# A nanobody interface on a blue copper domain

A site made of exposed strands and their connecting loops poses a mixed chemical problem. Backbone groups need hydrogen-bond partners, nonpolar side chains need cover, and charges of both signs lie nearby. The target here, a blue (type 1) copper domain-containing protein from Paraburkholderia, presents such a site to a nanobody. All structures and binding outcomes below are computed predictions, not experimental measurements.

Target sequence: MSLTLVPSTIPAGPVEFTITNESRALKHEFMILPWSSASTALPYDQKAQQVNEARLGDLQGVEDLNPRETVTARLVLKPGRYIAFCNEPGHYRDAMRATLVVNAVK

Starting nanobody: QVQLQESGGGLVQAGGSLRLSCAASGSLLSFRTVDWDRQAPGKQRELVATILSDGTTYYADSVKGRFTISRDNAKNTVYLQMNSLKPEDTAVYYCNAGPLDSRGLRVTYWGQGTQVTVSS

Modelled complex:
Amino acid sequence: MSLTLVPSTIPAGPVEFTITNESRALKHEFMILPWSSASTALPYDQKAQQVNEARLGDLQGVEDLNPRETVTARLVLKPGRYIAFCNEPGHYRDAMRATLVVNAVK
Amino acid sequence: QVQLQESGGGLVQAGGSLRLSCAASGSLLSFRTVDWDRQAPGKQRELVATILSDGTTYYADSVKGRFTISRDNAKNTVYLQMNSLKPEDTAVYYCNAGPLDSRGLRVTYWGQGTQVTVSS
Repeated sequence: MSLTLVPSTIPAGPVEFTITNESRALKHEFMILPWSSASTALPYDQKAQQVNEARLGDLQGVEDLNPRETVTARLVLKPGRYIAFCNEPGHYRDAMRATLVVNAVK
Repeated sequence: QVQLQESGGGLVQAGGSLRLSCAASGSLLSFRTVDWDRQAPGKQRELVATILSDGTTYYADSVKGRFTISRDNAKNTVYLQMNSLKPEDTAVYYCNAGPLDSRGLRVTYWGQGTQVTVSS
């Protein structure tokens, strides 16, 4: 199970994401927030098997991506490192996460 | 549902100016972003300018230094001041808004558009 960003480095500002759930069976989410450490795990709720979103700032995303669904979402991103993830139960721990680098615009 | 209405388009000679208005039927504070997009005949829709609820702005490279986006929360209106207009600025201009709800970003509110025509 994986989440892939193409490209994984972009300029800052308004960004239009095309997001596809390629699973034939599983619902997914696309959540993204600033996260300065590529190696730091997000706050995790063991009972819910989910990232604890109540402990996060600046979270944006698209919920309820049905199997094979493609959606378009427009986000505005400031420079920094970001983590994108699916917060369906168990999926964050099962490697549904990726890093996005957002560079300042000259 | 909140509705957006564009106005202020028209015919103008190259080098001229226009100010577009995007009037919201509700509070602008209910949006994270308000954008101006444009679409010329036979072209894909292009993002022109964005203003965030905190006043931060972004511009497409093709319009930087010529266009200014601004907002008036008391009038629930977003403006696009277009100066030094060029024939390639000819398009239908749309305003759109992104919801404040961070988990529902796929929902976008669009206006009907206003035509801008720049003659040489």

Numbering is sequential along each chain and follows no antibody scheme. Residues belong to the nanobody unless marked as the target's. Each variant is compared with the parent sequence, the best design up to that point.

Initially, the CDR3 loop lies along the target strand containing G61, D35 and D37 form salt bridges with target R74, and CDR2 covers target P14 and V76.

## CDR3 and its surroundings at target Q60 and G61

G104D replaces a CDR3 glycine that only grazes target G61. The predicted call is better, and this variant becomes the parent sequence. D104 makes a backbone hydrogen bond with target G61, while R103 loses its salt bridge to target E29. Replacing a flexible glycine may help settle the loop against the strand.

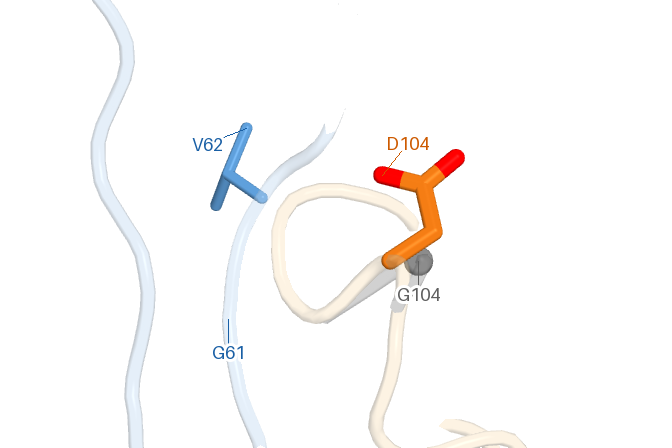
G104D beside target G61 and V62, with the old side chain gray, the new one orange and target residues blue. Only one of the repeated predictions is pictured each time, with dashes for its possible hydrogen bonds; the text counts only contacts that most of the models share.

T50E+S102Y+R106M alters three sites. T50 brushes target P14 and V76, and S102 contacts target L59, Q60 and G61. R106 packs against target V62 and V71, hydrogen-bonds to the backbone of target E63 and D64, and pairs with target E69. Scoring places predicted binding far below the parent's, with no reliable pose. A carboxylate beside nonpolar residues may be costly, but no mutation can be singled out.

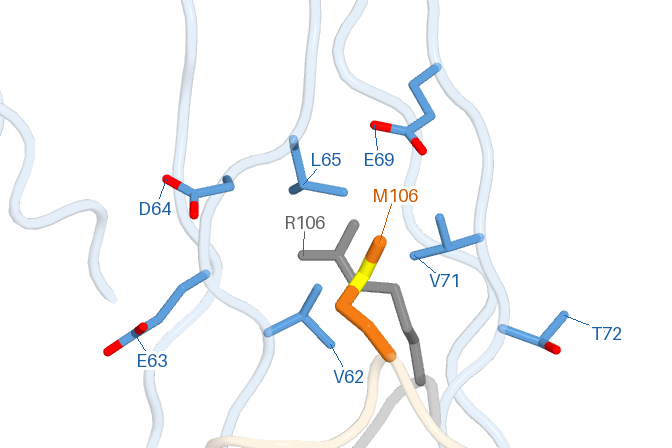
R106M, overlaid on the parent's pose, near target V62, E63, D64, E69 and V71.

R32E reverses a CDR1 charge that lightly contacts target Q60. This binder is predicted to stick about as well as the parent. E32 finds no lasting partner, suggesting that the arginine contributes little at this stage.

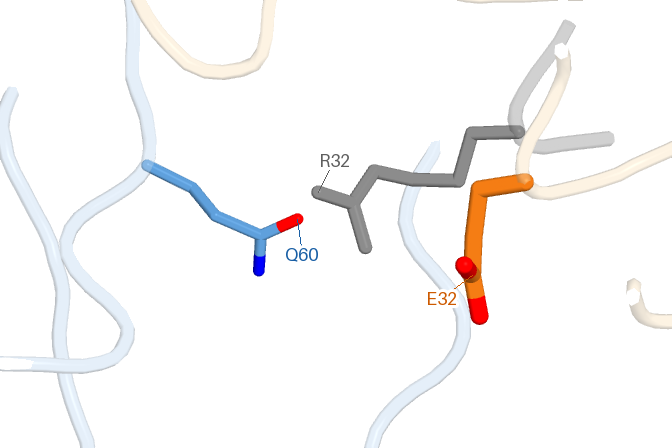
R32E beside target Q60.

Y58F+S102N+R103T changes the tyrosine covering target G13, P14 and V76, the serine along target L59 to G61, and an arginine that pairs with target E53 and bonds to the target backbone at E63. The predicted call is no difference. F58 keeps the tyrosine's contacts, so the hydroxyl appears dispensable. N102 disengages, while T103 packs against target L59 and takes up a backbone hydrogen bond with target G61. These contacts, with a new salt bridge from D54 to target K78, may offset the losses.

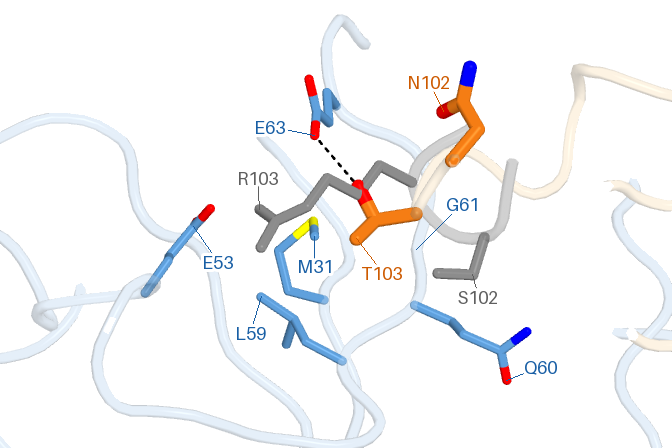
R103T and S102N near target E53, L59, Q60, G61 and E63.

## The target P14–V76 patch and the CDR3 tip

Y58L removes the aromatic ring from target G13, P14 and V76. Scoring puts its predicted binding below the parent's. Leucine still reaches target P14 and V76 but loses G13, and new contacts from N96 and V107 do not compensate. A flat ring probably suits the proline's surface better than a branched chain.

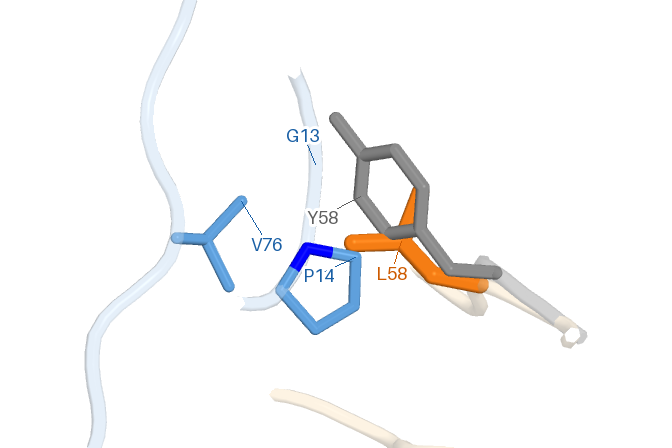
Y58L against target G13, P14 and V76.

D35E+S102P+L105V changes a salt-bridge partner of target R74, the serine beside target Q60, and a leucine that packs on target Q60, G61 and L75. The binder is expected to hold about as well as the parent. E35 keeps the salt bridge, P102 and V105 both retain backbone hydrogen bonds with target G61, and the valine packs on target A73 and L75. Preserving charge, backbone pairing and nonpolar contact seems sufficient.

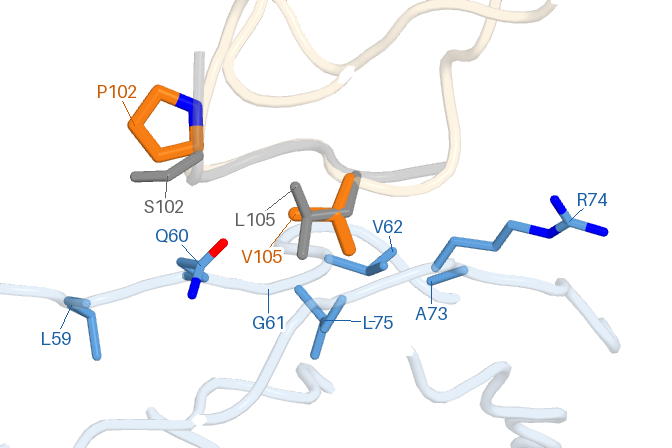
L105V and S102P near target L59, Q60, G61, A73 and L75.

S102Y now appears alone, enlarging the serine that contacts target L59 to G61. The predicted call is no difference. Tyrosine trades the hydrogen bond to target L59 for packing and keeps the backbone bond with target G61. This tolerance suggests that the earlier T50E+S102Y+R106M result involves its other mutations.

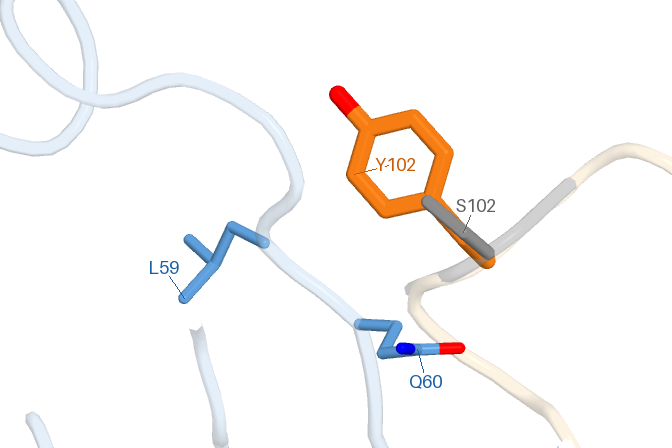
S102Y beside target L59 and Q60.

L52I+Y58E+L105R alters the leucine on target V76, the tyrosine over target P14 and the leucine against target G61 and L75. Scoring places it far below the parent in predicted binding, and no dependable pose emerges. Burying charge in either nonpolar contact could explain this, although the effects are not separated.

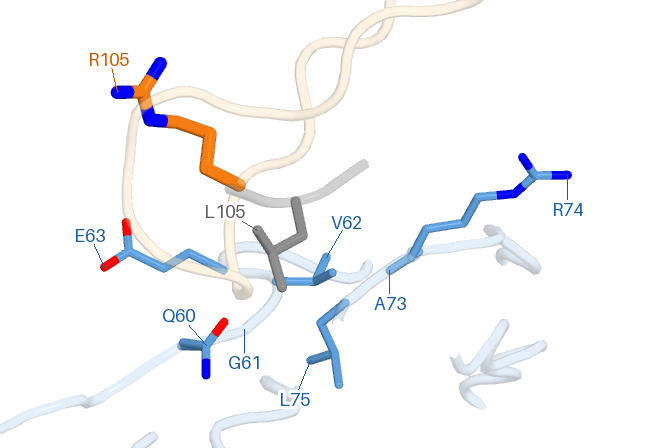
L105R, overlaid on the parent's pose, near target Q60, G61, A73, R74 and L75.

R106I replaces the arginine that packs on target V62 and V71, bonds to the nearby target backbone and pairs with target E69. This binder is predicted to stick as well as the parent. Isoleucine retains only the valine contacts, so packing probably matters more here than the polar bonds.

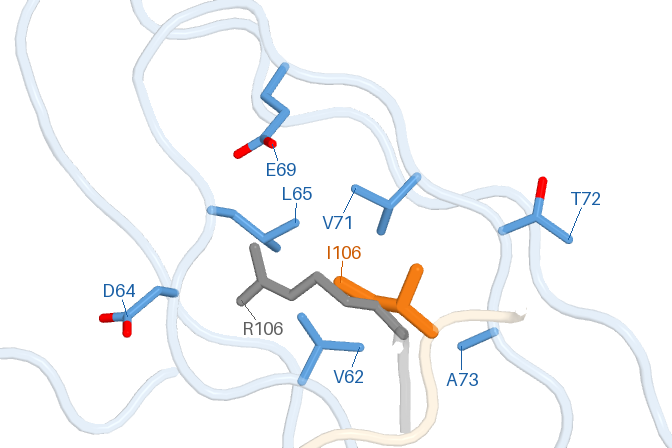
R106I near target V62, D64, E69 and V71.

T50G removes a side chain that skims target P14 and V76. The predicted call is no difference. Glycine makes no persistent contact, and Y58 loses target G13 while L47 gains target R74. The threonine seems to add little of its own.

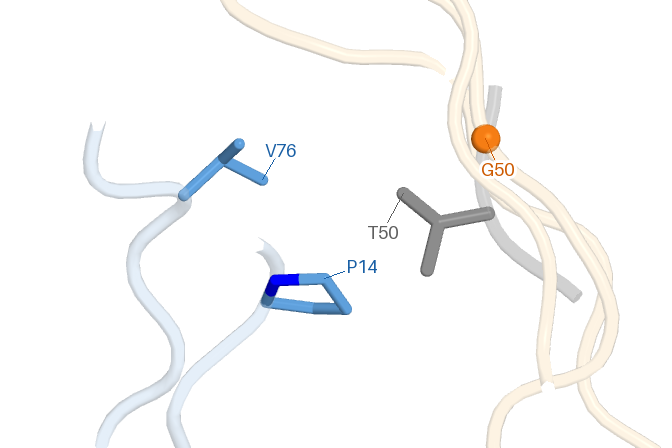
T50G near target P14 and V76.

## Around target R74 and the adjoining strands

G98R places arginine at a CDR3 position with no steady target contact. Scoring puts its predicted binding far above the parent's, and it becomes the new parent sequence. R98 packs against target R74 despite their like charges. L47 also gains target R74, and R32 now packs against and hydrogen-bonds to target Q60. Arginines can stack, and nearby D35 and D37 may soften the repulsion, but the contacts only partly explain so large a gain.

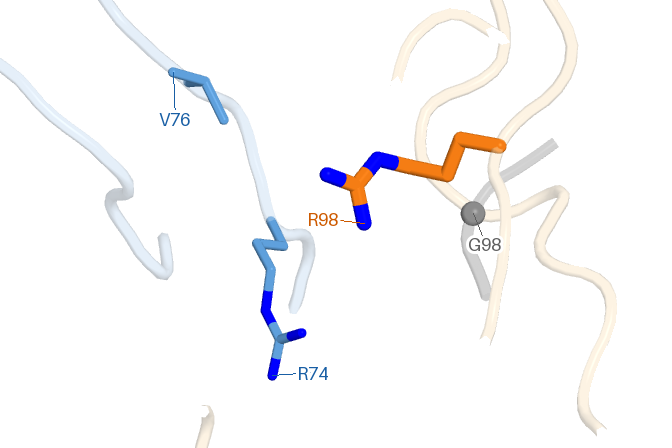
G98R near target R74 and V76.

L52S shortens a leucine that rests on target V76. The binder is expected to stick about as well as the parent. Serine scarcely reaches the valine, and R103 gains contact with target Q60 as R32 loses it. Position 52 appears peripheral.

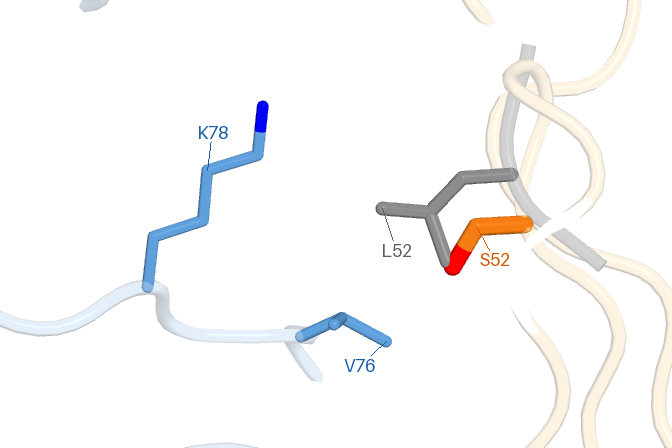
L52S near target V76 and K78.

D35S+L105R+R106K changes an acid paired with target R74, the leucine against target Q60, G61, A73 and L75, and an arginine now touching only target V62. The predicted call is far worse, with no credible pose. Losing the salt bridge and burying an arginine are both plausible causes. L105R also occurs in an earlier variant that loses its pose, which makes it suspect without isolating it.

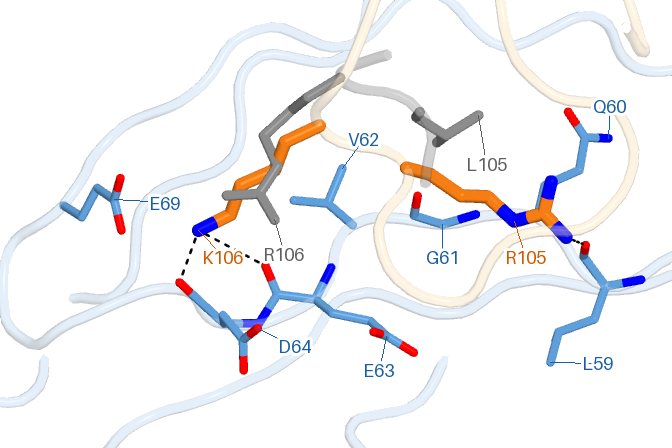
L105R and R106K near target Q60, G61, V62, E63, D64 and E69.

D104S replaces the aspartate, which in this parent only grazes target G61. Scoring leaves predicted binding level with the parent's. Serine makes similarly slight contact, while R106 regains target D64 and E69. The earlier benefit of G104D may therefore owe more to replacing glycine than to adding charge.

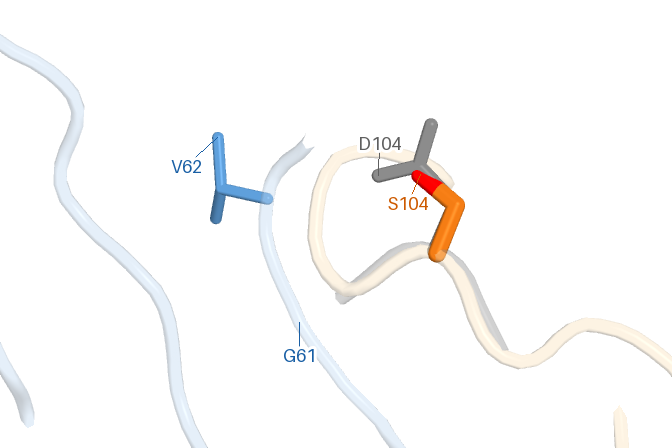
D104S beside target G61 and V62.

D35E, this time alone, lengthens the acid paired with target R74. The binder is predicted to hold as well as the parent. The salt bridge persists, presumably because the flexible arginine accommodates either length. R32 exchanges its hydrogen bond to target Q60 for a salt bridge with target D58.

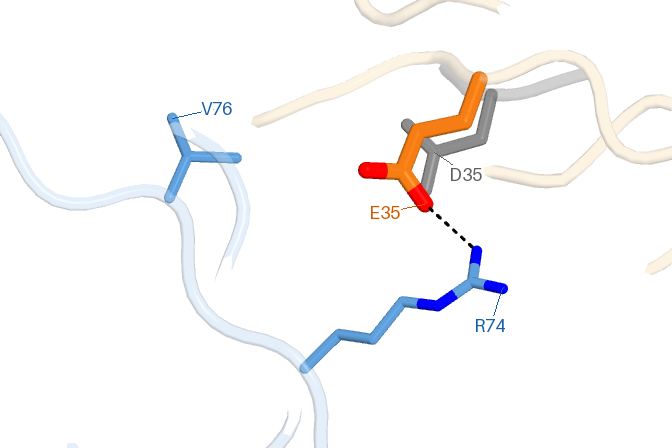
D35E near target R74 and V76.

## The CDR3 loop and the CDR1–CDR2 face

R103P replaces an arginine that packs on target M31 and L59, pairs with target E53 and E63, and bonds through its backbone to target G61. The predicted call is worse. Proline retains only the backbone bond. Because threonine is tolerated here in an earlier combination, lost charge may not be the whole reason; lost packing and proline's rigidity may also contribute.

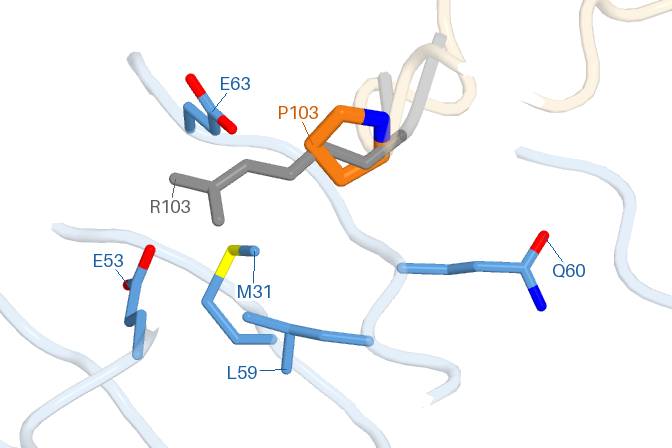
R103P near target M31, E53, L59, Q60 and E63.

Y58L+N96T+L105D changes the ring over target P14, an asparagine that brushes target R74, and the leucine between target G61 and L75. Scoring places predicted binding far below the parent's, and no reliable pose is found. Y58L is already unfavorable alone in an earlier parent, and a carboxylate at nonpolar position 105 probably adds to the cost.

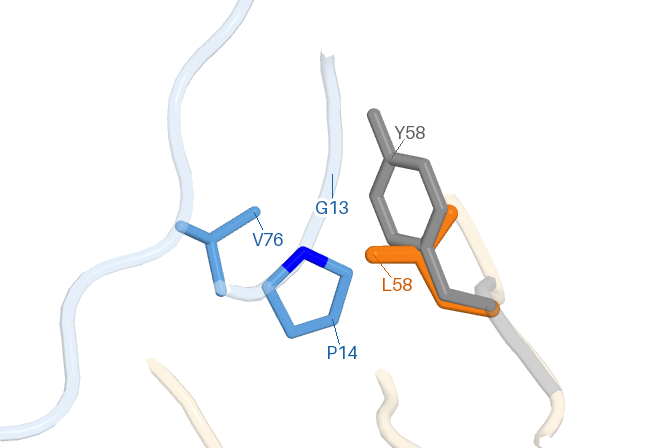
Y58L, overlaid on the parent's pose, against target G13, P14 and V76.

T33F+Y58W+T108Q replaces a threonine that skims target V76, the tyrosine on target G13, P14 and V76, and a threonine without a steady partner. This binder is predicted to stick better than the parent and takes its place. F33 packs on target R74 and V76, W58 rests on target P14 alone, and Q108 grazes target R74. L105 and R106 also extend their packing to target V62 and V71, respectively. The two rings may cover the patch better than one, though no single mutation can be credited.

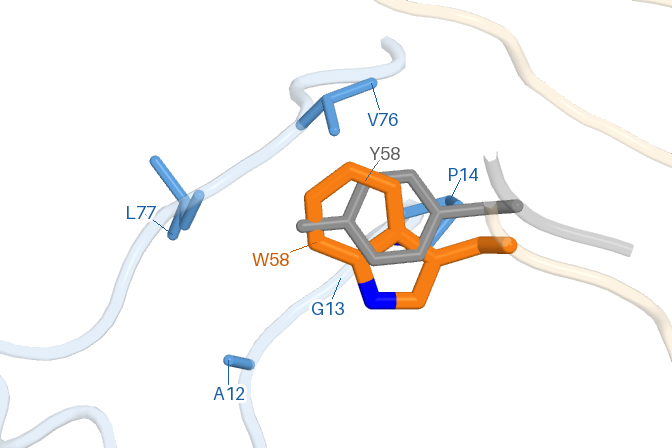
Y58W near target A12, G13, P14, V76 and L77.

S53T adds a methyl group to a CDR2 residue with no lasting target contact. The predicted call is no difference. Threonine likewise finds no partner, as expected for a position away from the target surface.

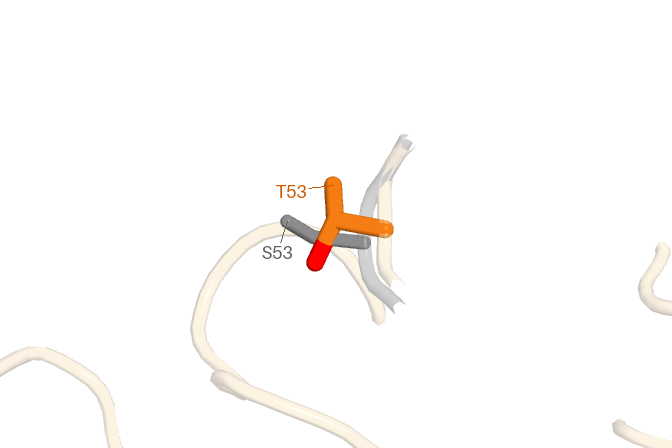
S53T, with no target residue close enough to be drawn.

## What the site asks of a binder

The best design carries T33F+Y58W+G98R+G104D+T108Q. Its predicted binding is far better than the starting nanobody's, and its interface is modelled with confidence.

Final nanobody: QVQLQESGGGLVQAGGSLRLSCAASGSLLSFRFVDWDRQAPGKQRELVATILSDGTTWYADSVKGRFTISRDNAKNTVYLQMNSLKPEDTAVYYCNARPLDSRDLRVQYWGQGTQVTVSS

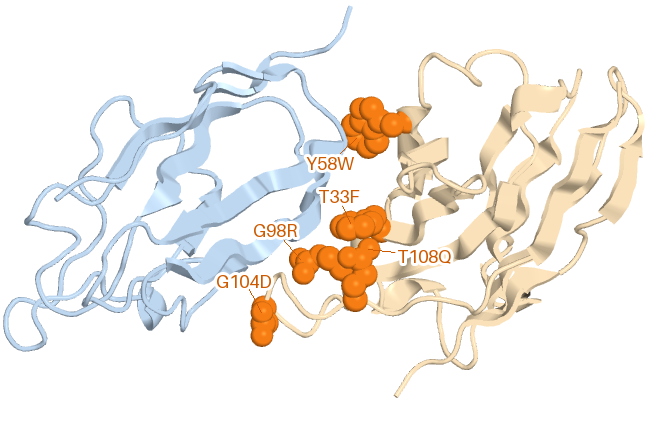
The final complex, with the target pale blue, the binder pale orange and side chains that differ from the start as orange spheres.

The predictions favor a CDR3 that pairs its backbone with target G61, with a nonpolar residue at 105 against target A73 and L75 and something other than glycine at 104. Arginine at 103 reaches target E53 and E63, while position 106 seems mainly to need packing against target V62 and V71. Arginine at 98 gives the largest predicted gain, although its partner shifts from target R74 to target Q60 in the final model.

Target R74 is best met by an acid of either length at 35, alongside the unchanged D37. Target P14 favors an aromatic ring at 58, and the best design adds another at 33 over target R74 and V76. Positions 32, 52, 53 and 102 tolerate the substitutions tried singly, as does 50 with glycine.

The predictions disfavor leucine at 58 and proline at 103. Charges at 50, 58 or 105, and loss of the acid at 35, are also best avoided, though that evidence comes only from combined mutations.